Fitting a helical minibinder to a Gordonia dehydratase

The site on this putative pterin-4-alpha-carbinolamine dehydratase from Gordonia posed a mixed chemical problem. It combined a largely nonpolar helix face, a strand with exposed backbone, and histidine-bearing loops, with acidic side chains scattered among them. A binder had to cover the greasy surface without leaving polar groups buried and unpaired. Every structure here was computed, and every statement about binding was inferred from those models rather than measured.

Target sequence: MTDYRPEPLTDSDADAQTSGAWTVDGGMLVATYKPGNMVRGLEMVTAVAAAAEEANHHPDVDLRYPTVTYRLMTHSEGQLTSYDVALAQRIDAIAAEMEIPAG

Starting binder: SLSEAEEEEERLEAHDSFLAIARRELRKYEENRDRYPEEARAEIGRLYDELKDRADDLEDAAEAGESIDVLNTKFAALVRAWSAFMRLDNQFN

Here is the predicted structure of the unmutated complex.
């Protein structure tokens, strides 16, 4: 148990700390990826879910063939935090390893 | 590109890994049901039931030795149930 809270981030800070796949829209980090087919989309979401479980921080996931969209915000804080940026960066790494382009 | 055997192994690993994730989320919900606002309890409960049923369906099909096409169909349904559940649950994290 920690008494640590995540660092709050402005939209500008969040944008600066994430890849070009992510934009800040409506106070959330938003990225859309194009896995190309159903199986690869399911595999990506599985890897992302595992990372979210490790972080104890979860994206909103909107899986619509042929794309998947992730939205991140720290709802308990009502704002973007370092937790959102960390998970966004992890999703980028997963996408890179799987060779899944953003779009 | 991956060989067919490597692709099949990756699919099977994704099924098992996702089942573990879904079961962990189901247990977290079961232990924390009273933390949801009253107005959300009916809908989150419905999504919980759907997620549980889809996880049971995939697990049963895998144990029965169903074809990979059947397993993939049930896996897709499980992922959609999980996404719907988490979309609502995330509002209360």

The 93-residue binder laid its first helix along the target's helix, while its third helix reached across to the strand and loops. All swaps were in the binder, and each round was built on and compared with the current lead, initially this starting design.

Round one combined p.Lys28Arg and p.Arg87His. Lys28, on the first helix, had grazed the target's Glu53, and Arg87, on the third, had brushed its Asp60 and Val61. The variant underperformed in silico and gave no reliable pose. Histidine is shorter than arginine and mostly neutral, which may have suited the acidic neighborhood less, but neither swap was tested alone.

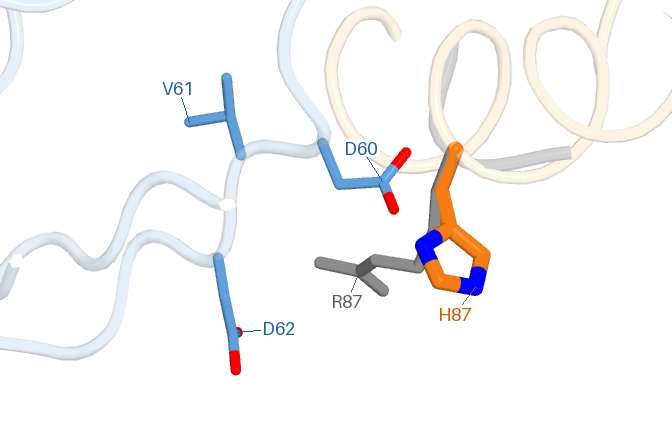
p.Arg87His overlaid on the earlier pose near target Asp60, Val61 and Asp62, with the old side chain gray, the new one orange and target residues blue. Here and below, any dashes link polar atoms that lie close in one sampled model; the text counts only contacts that most of the models share.

Round two made p.Glu10Arg on the first helix, where the glutamate had only skimmed the target's Glu43. This design was predicted to bind more tightly and became the current lead. Arg10 formed a salt bridge with Glu43 and rested against the target's Val39. The binder's Glu7 also reached Val39, while its Phe18 left the target's Thr46. Replacing a like charge with an opposite one probably explained the gain.

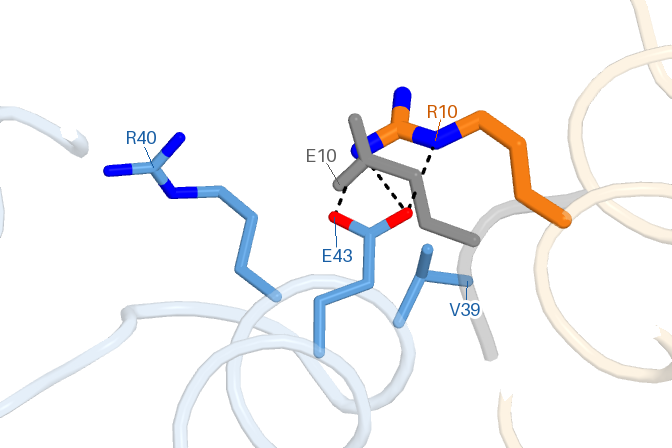
p.Glu10Arg near target Val39, Arg40 and Glu43, with the old binder overlaid on the new pose.

Round three paired p.Arg10Lys with p.Trp82Leu. Arg10 had held the target's Val39 and Glu43, and Trp82, on the third helix, had lain against its Ala49 and His58. Predicted binding was far weaker, and the complex could not be modelled with confidence. Lysine kept the charge, whereas leucine gave up a broad aromatic surface, so the tryptophan seemed the likelier loss, though the pairing left that unproven.

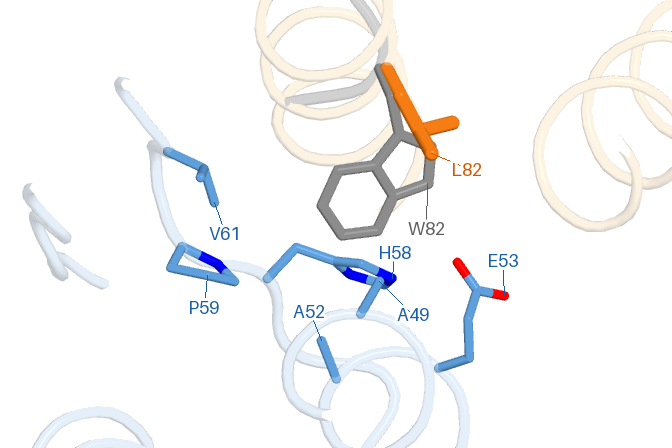
p.Trp82Leu overlaid on the earlier pose near target Ala49, Glu53, His58 and Val61.

Round four tried p.Phe18Val on the first helix, where the ring had covered the target's Val45 and Ala49. The design underperformed badly in silico. Val18 met only the target's Thr46. A small residue such as Ala49 leaves room for a large partner, and valine was probably too short to fill it, besides being a poorer helix former.

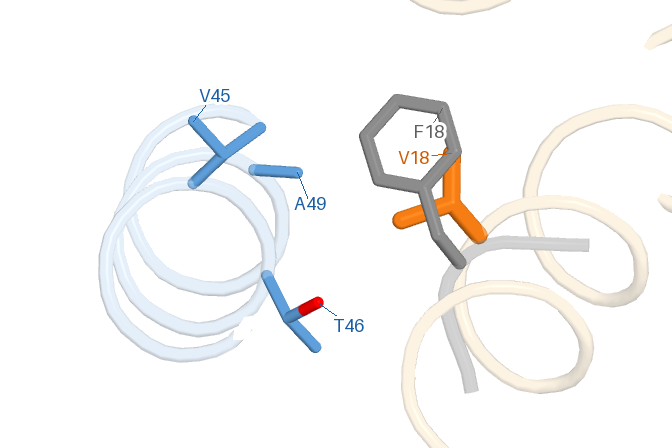
p.Phe18Val near target Val45, Thr46 and Ala49.

Round five introduced p.Met86Leu on the third helix, at a residue that had leaned on the target's His58. The model predicted weaker binding. Leu86 still met His58, so the contacts did not explain the drop; a stiffer nonpolar side chain may have sat less comfortably at this polar edge.

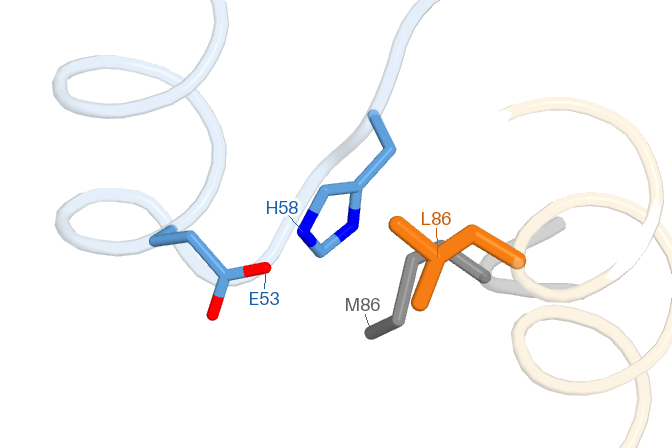
p.Met86Leu near target Glu53 and His58.

Round six made p.Asn90Phe near the end of the third helix, where the asparagine had hydrogen-bonded to the target's His58. The variant was predicted to bind much more weakly, and its placement was uncertain. Phenylalanine could not supply that hydrogen bond, and its bulk may have crowded the target's loops.

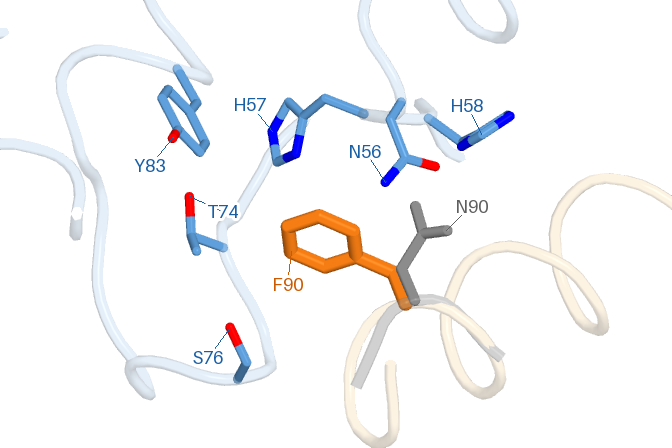
p.Asn90Phe overlaid on the earlier pose near target Asn56, His58 and Ser76.

Round seven joined p.Glu7Val and p.Ile21Met, both on the first helix. Glu7 had touched the target's Val39, and Ile21 had sat over its Ala49, Ala50 and Glu53. Together they underperformed in silico. Val7 kept the Val39 contact, while Met21 stayed on the alanines but traded Glu53 for the target's Thr46. Flexible methionine may have fitted this shallow patch less snugly, although either swap could have been responsible.

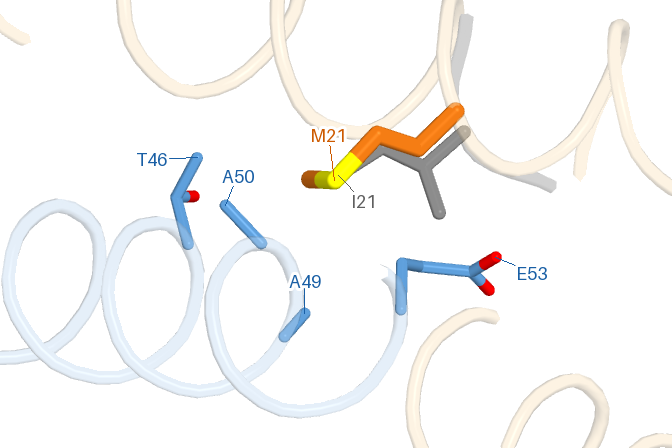
p.Ile21Met near target Thr46, Ala49, Ala50 and Glu53.

Round eight brought p.Arg11Pro and p.Ile21Thr into the same helix. Arg11 had lain across the target's Val39 and Leu42, and Ile21 over its Ala49, Ala50 and Glu53. Expected binding fell sharply, and no dependable pose emerged. Proline interrupts a helix's backbone hydrogen bonds, and threonine would put a hydroxyl on a nonpolar patch, so both were plausible causes.

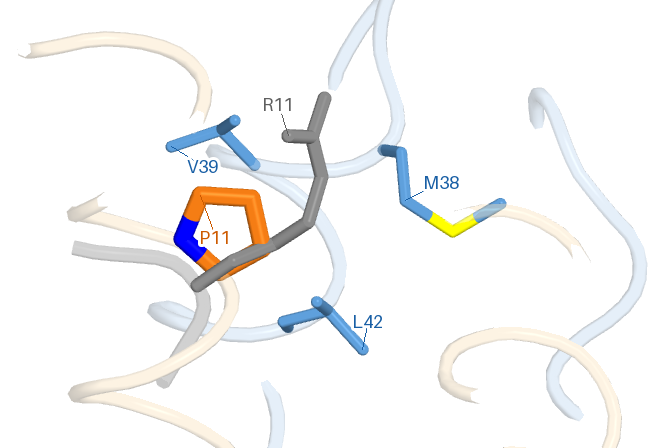
p.Arg11Pro near target Met38, Val39 and Leu42.

Round nine applied p.Met86Asn to the methionine resting on the target's His58. The result outperformed the current lead in silico and replaced it. Asn86 kept the His58 contact, and the binder's Phe18 regained the target's Thr46. Asparagine and leucine are similar in shape yet had opposite effects here, which suggested that this edge preferred polarity, although no new hydrogen bond appeared.

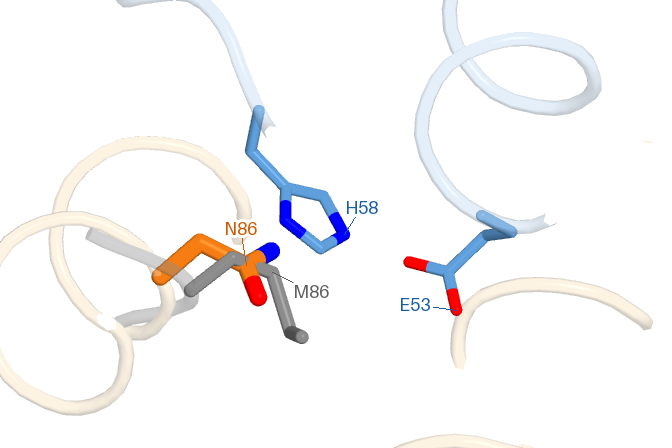
p.Met86Asn near target Glu53 and His58.

Round ten combined p.Arg11Val and p.Glu25Arg on the first helix. Arg11 had been touching the target's Leu42, and Glu25 had pressed against the like-charged Glu53 of the target. Tighter binding was predicted, and both swaps were carried forward. Val11 covered the target's Val39 and Leu42, and Arg25 formed a salt bridge with Glu53, while the binder's His15 and Phe18 lost touch with Leu42 and Thr46, respectively. Better nonpolar matching and relief of repulsion could each have contributed.

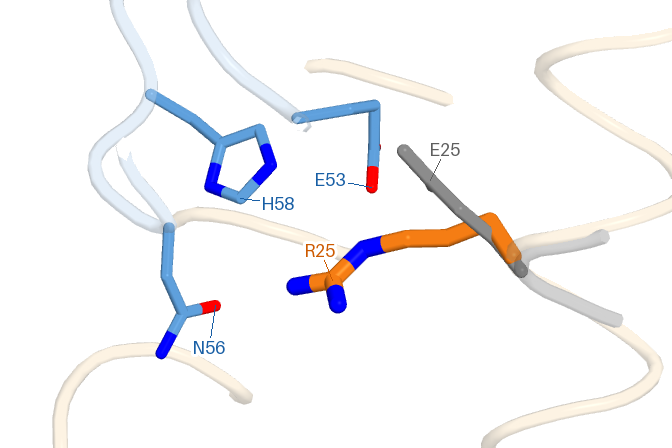
p.Glu25Arg near target Glu53, Asn56 and His58.

Round eleven tested p.Ser83Met on the third helix. The serine had nestled against the target's Asp60 and hydrogen-bonded to the backbone of its Val61. This variant was predicted to bind more weakly. Met83 touched both residues but lacked the hydrogen bond. The binder's Trp82 gained a hydrogen bond to the target's Glu53, yet Phe18 and Val79 both came off the target's Val45. The larger side chain apparently cost a polar anchor and disturbed nearby packing.

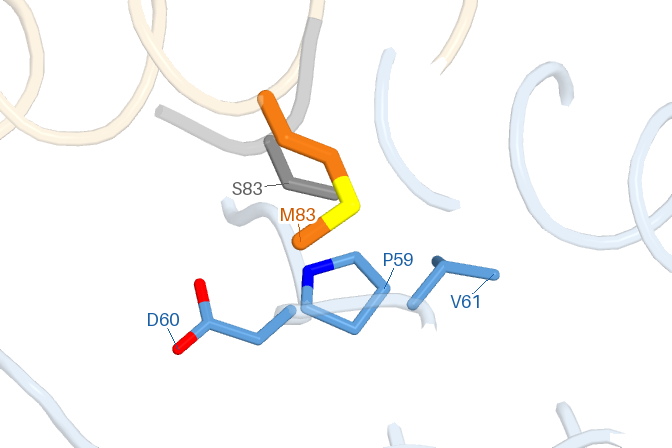
p.Ser83Met near target Pro59, Asp60 and Val61.

Round twelve made p.Gln91Thr at the end of the third helix, where glutamine had lain against the target's His75. Predicted binding was essentially unchanged, and the swap was not kept. Thr91 made only glancing contact with the target's His75 and Ser76, suggesting that this peripheral packing contributed little.

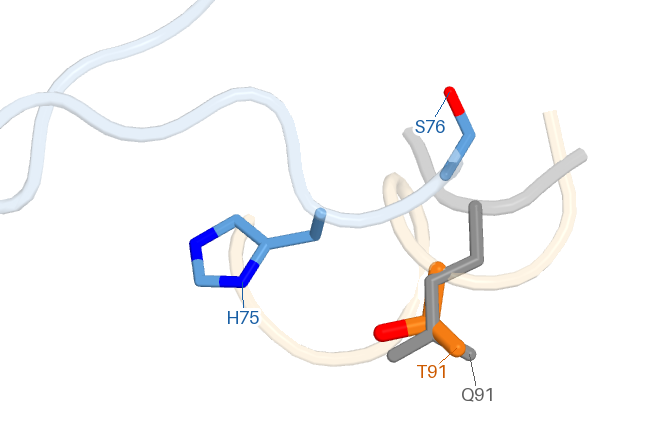
p.Gln91Thr near target His75 and Ser76.

Round thirteen paired p.Arg10Tyr with p.Ser83Trp. Arg10 had engaged the target's Val39 and Glu43, and Ser83 its Asp60 and Val61 backbone. In silico, the pair underperformed by a wide margin. Tyr10 touched Glu43 without a salt bridge, and Trp83 spread over the target's Val48, Ala49, His58, Pro59 and Val61 without the serine's hydrogen bond. Elsewhere, binder residues 18, 25 and 82 gained contacts, but Val11 and Ala14 left the target's Leu42, and Ala14 lost its backbone hydrogen bond to Thr46. The added packing probably could not repay the lost polar pairings, though the blame could not be divided.

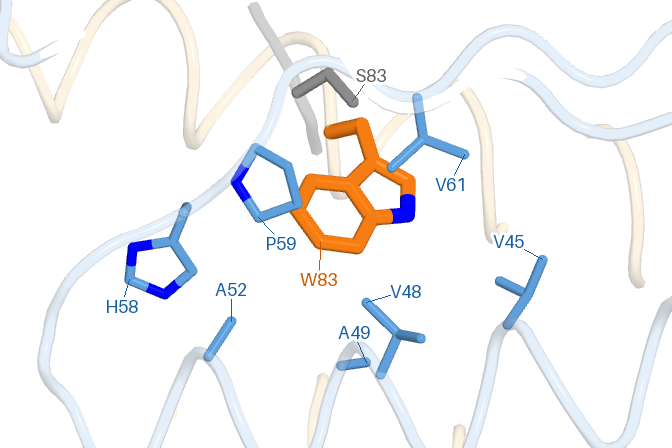
p.Ser83Trp near target Val48, Ala49, His58, Pro59 and Val61.

Round fourteen put p.Ala76Phe and p.Asp89Ser into the third helix. Ala76 had scarcely reached the target's Leu63, and Asp89 had no consistent partner. The design was predicted to bind more tightly and became the current lead. Phe76 settled against the target's Met38 and Leu63, while Ser89 still had no regular contact. The binder's Arg10 and Phe18 added packing on the target's Glu43 and Thr46, as Asn72 and Arg87 left its Met38 and His75. Filling a nonpolar gap was the likeliest explanation, but removing a negative charge near an acidic target might also have helped.

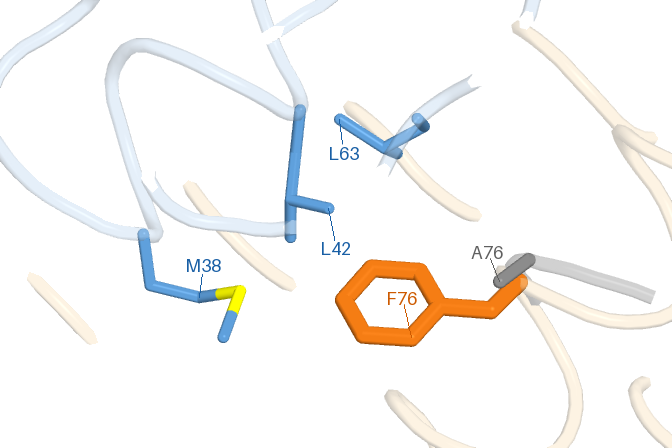
p.Ala76Phe near target Met38, Leu42 and Leu63.

Round fifteen combined p.Asn72Tyr and p.Ser83Met on the third helix. Asn72 had been just within reach of the target's Met38 and Leu42, and Ser83 still held its Asp60 and Val61 backbone. The variant roughly matched the current lead in silico and was set aside. Tyr72 packed against Met38 and Leu42, and Met83 lay along the target's Val61, Asp62 and Leu63. The binder's Lys28 engaged the target's Glu53, but Arg10 left Val39 and approached the like-charged Arg40, while Val11 and Ala14 left Leu42. Since methionine alone had been unfavorable in an earlier lead, the tyrosine may have offset its cost.

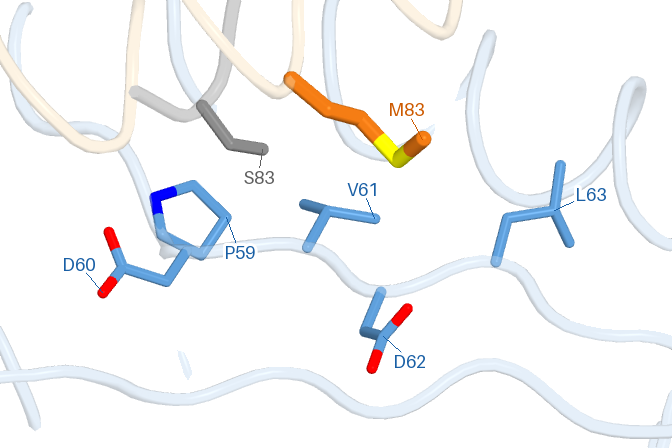
p.Ser83Met near target Asp60, Val61, Asp62 and Leu63.

Round sixteen made p.Arg87Lys on the third helix, where arginine had formed a salt bridge with the target's Asp60. The prediction showed no real change in binding, and arginine stayed. Lys87 lay against the target's His75 instead, so that particular salt bridge appeared dispensable.

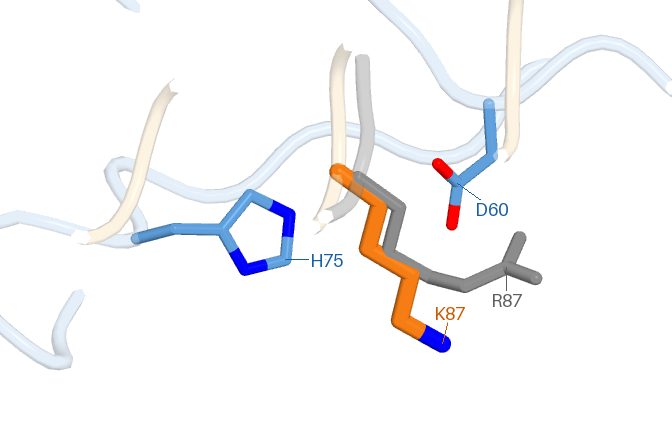
p.Arg87Lys near target Asp60 and His75.

The best design overall came from round fourteen and carried p.Glu10Arg, p.Arg11Val, p.Glu25Arg, p.Ala76Phe, p.Met86Asn and p.Asp89Ser. It far outperformed the start in silico, with a confidently modelled interface. In that model Arg25 rested on the target's His58, and Lys28 supplied the salt bridge to Glu53.

Final binder: SLSEAEEEERVLEAHDSFLAIARRRLRKYEENRDRYPEEARAEIGRLYDELKDRADDLEDAAEAGESIDVLNTKFFALVRAWSAFNRLSNQFN

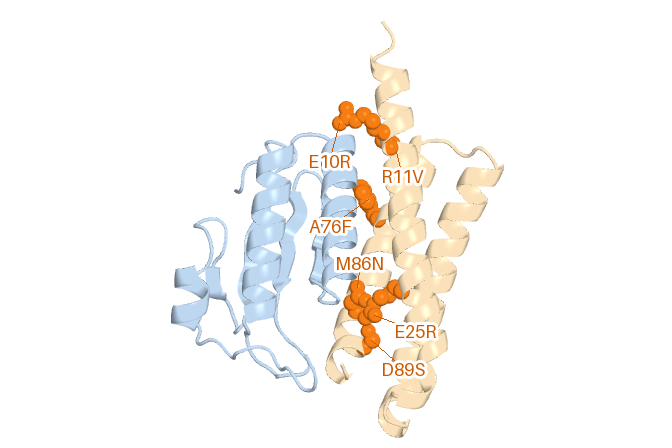
The final complex, with the target pale blue, the binder pale orange and side chains that differ from the start as orange spheres.

Taken together, the predictions favored a nonpolar core with a carefully matched polar rim. The binder's Phe18, with Ile21, Val79 and Trp82 around it, covered the target's Val45, Ala49 and Ala50, while Val11, Phe75 and Phe76 covered the patch formed by Met38, Val39, Leu42 and Leu63. At the rim, the models favored arginine at binder position 10 facing Glu43, positive charge near Glu53, a small hydrogen-bonding residue at 83 for the Val61 backbone, and asparagines at 86 and 90 beside His58. Positions 87 and 91 tolerated conservative swaps. The predictions argued against acidic residues facing the target's glutamates, a smaller side chain at 18, and nonpolar replacements at 83, 86 or 90. Shrinking Trp82, replacing Ile21 and placing proline in the first helix also looked risky, though that evidence came only from paired swaps.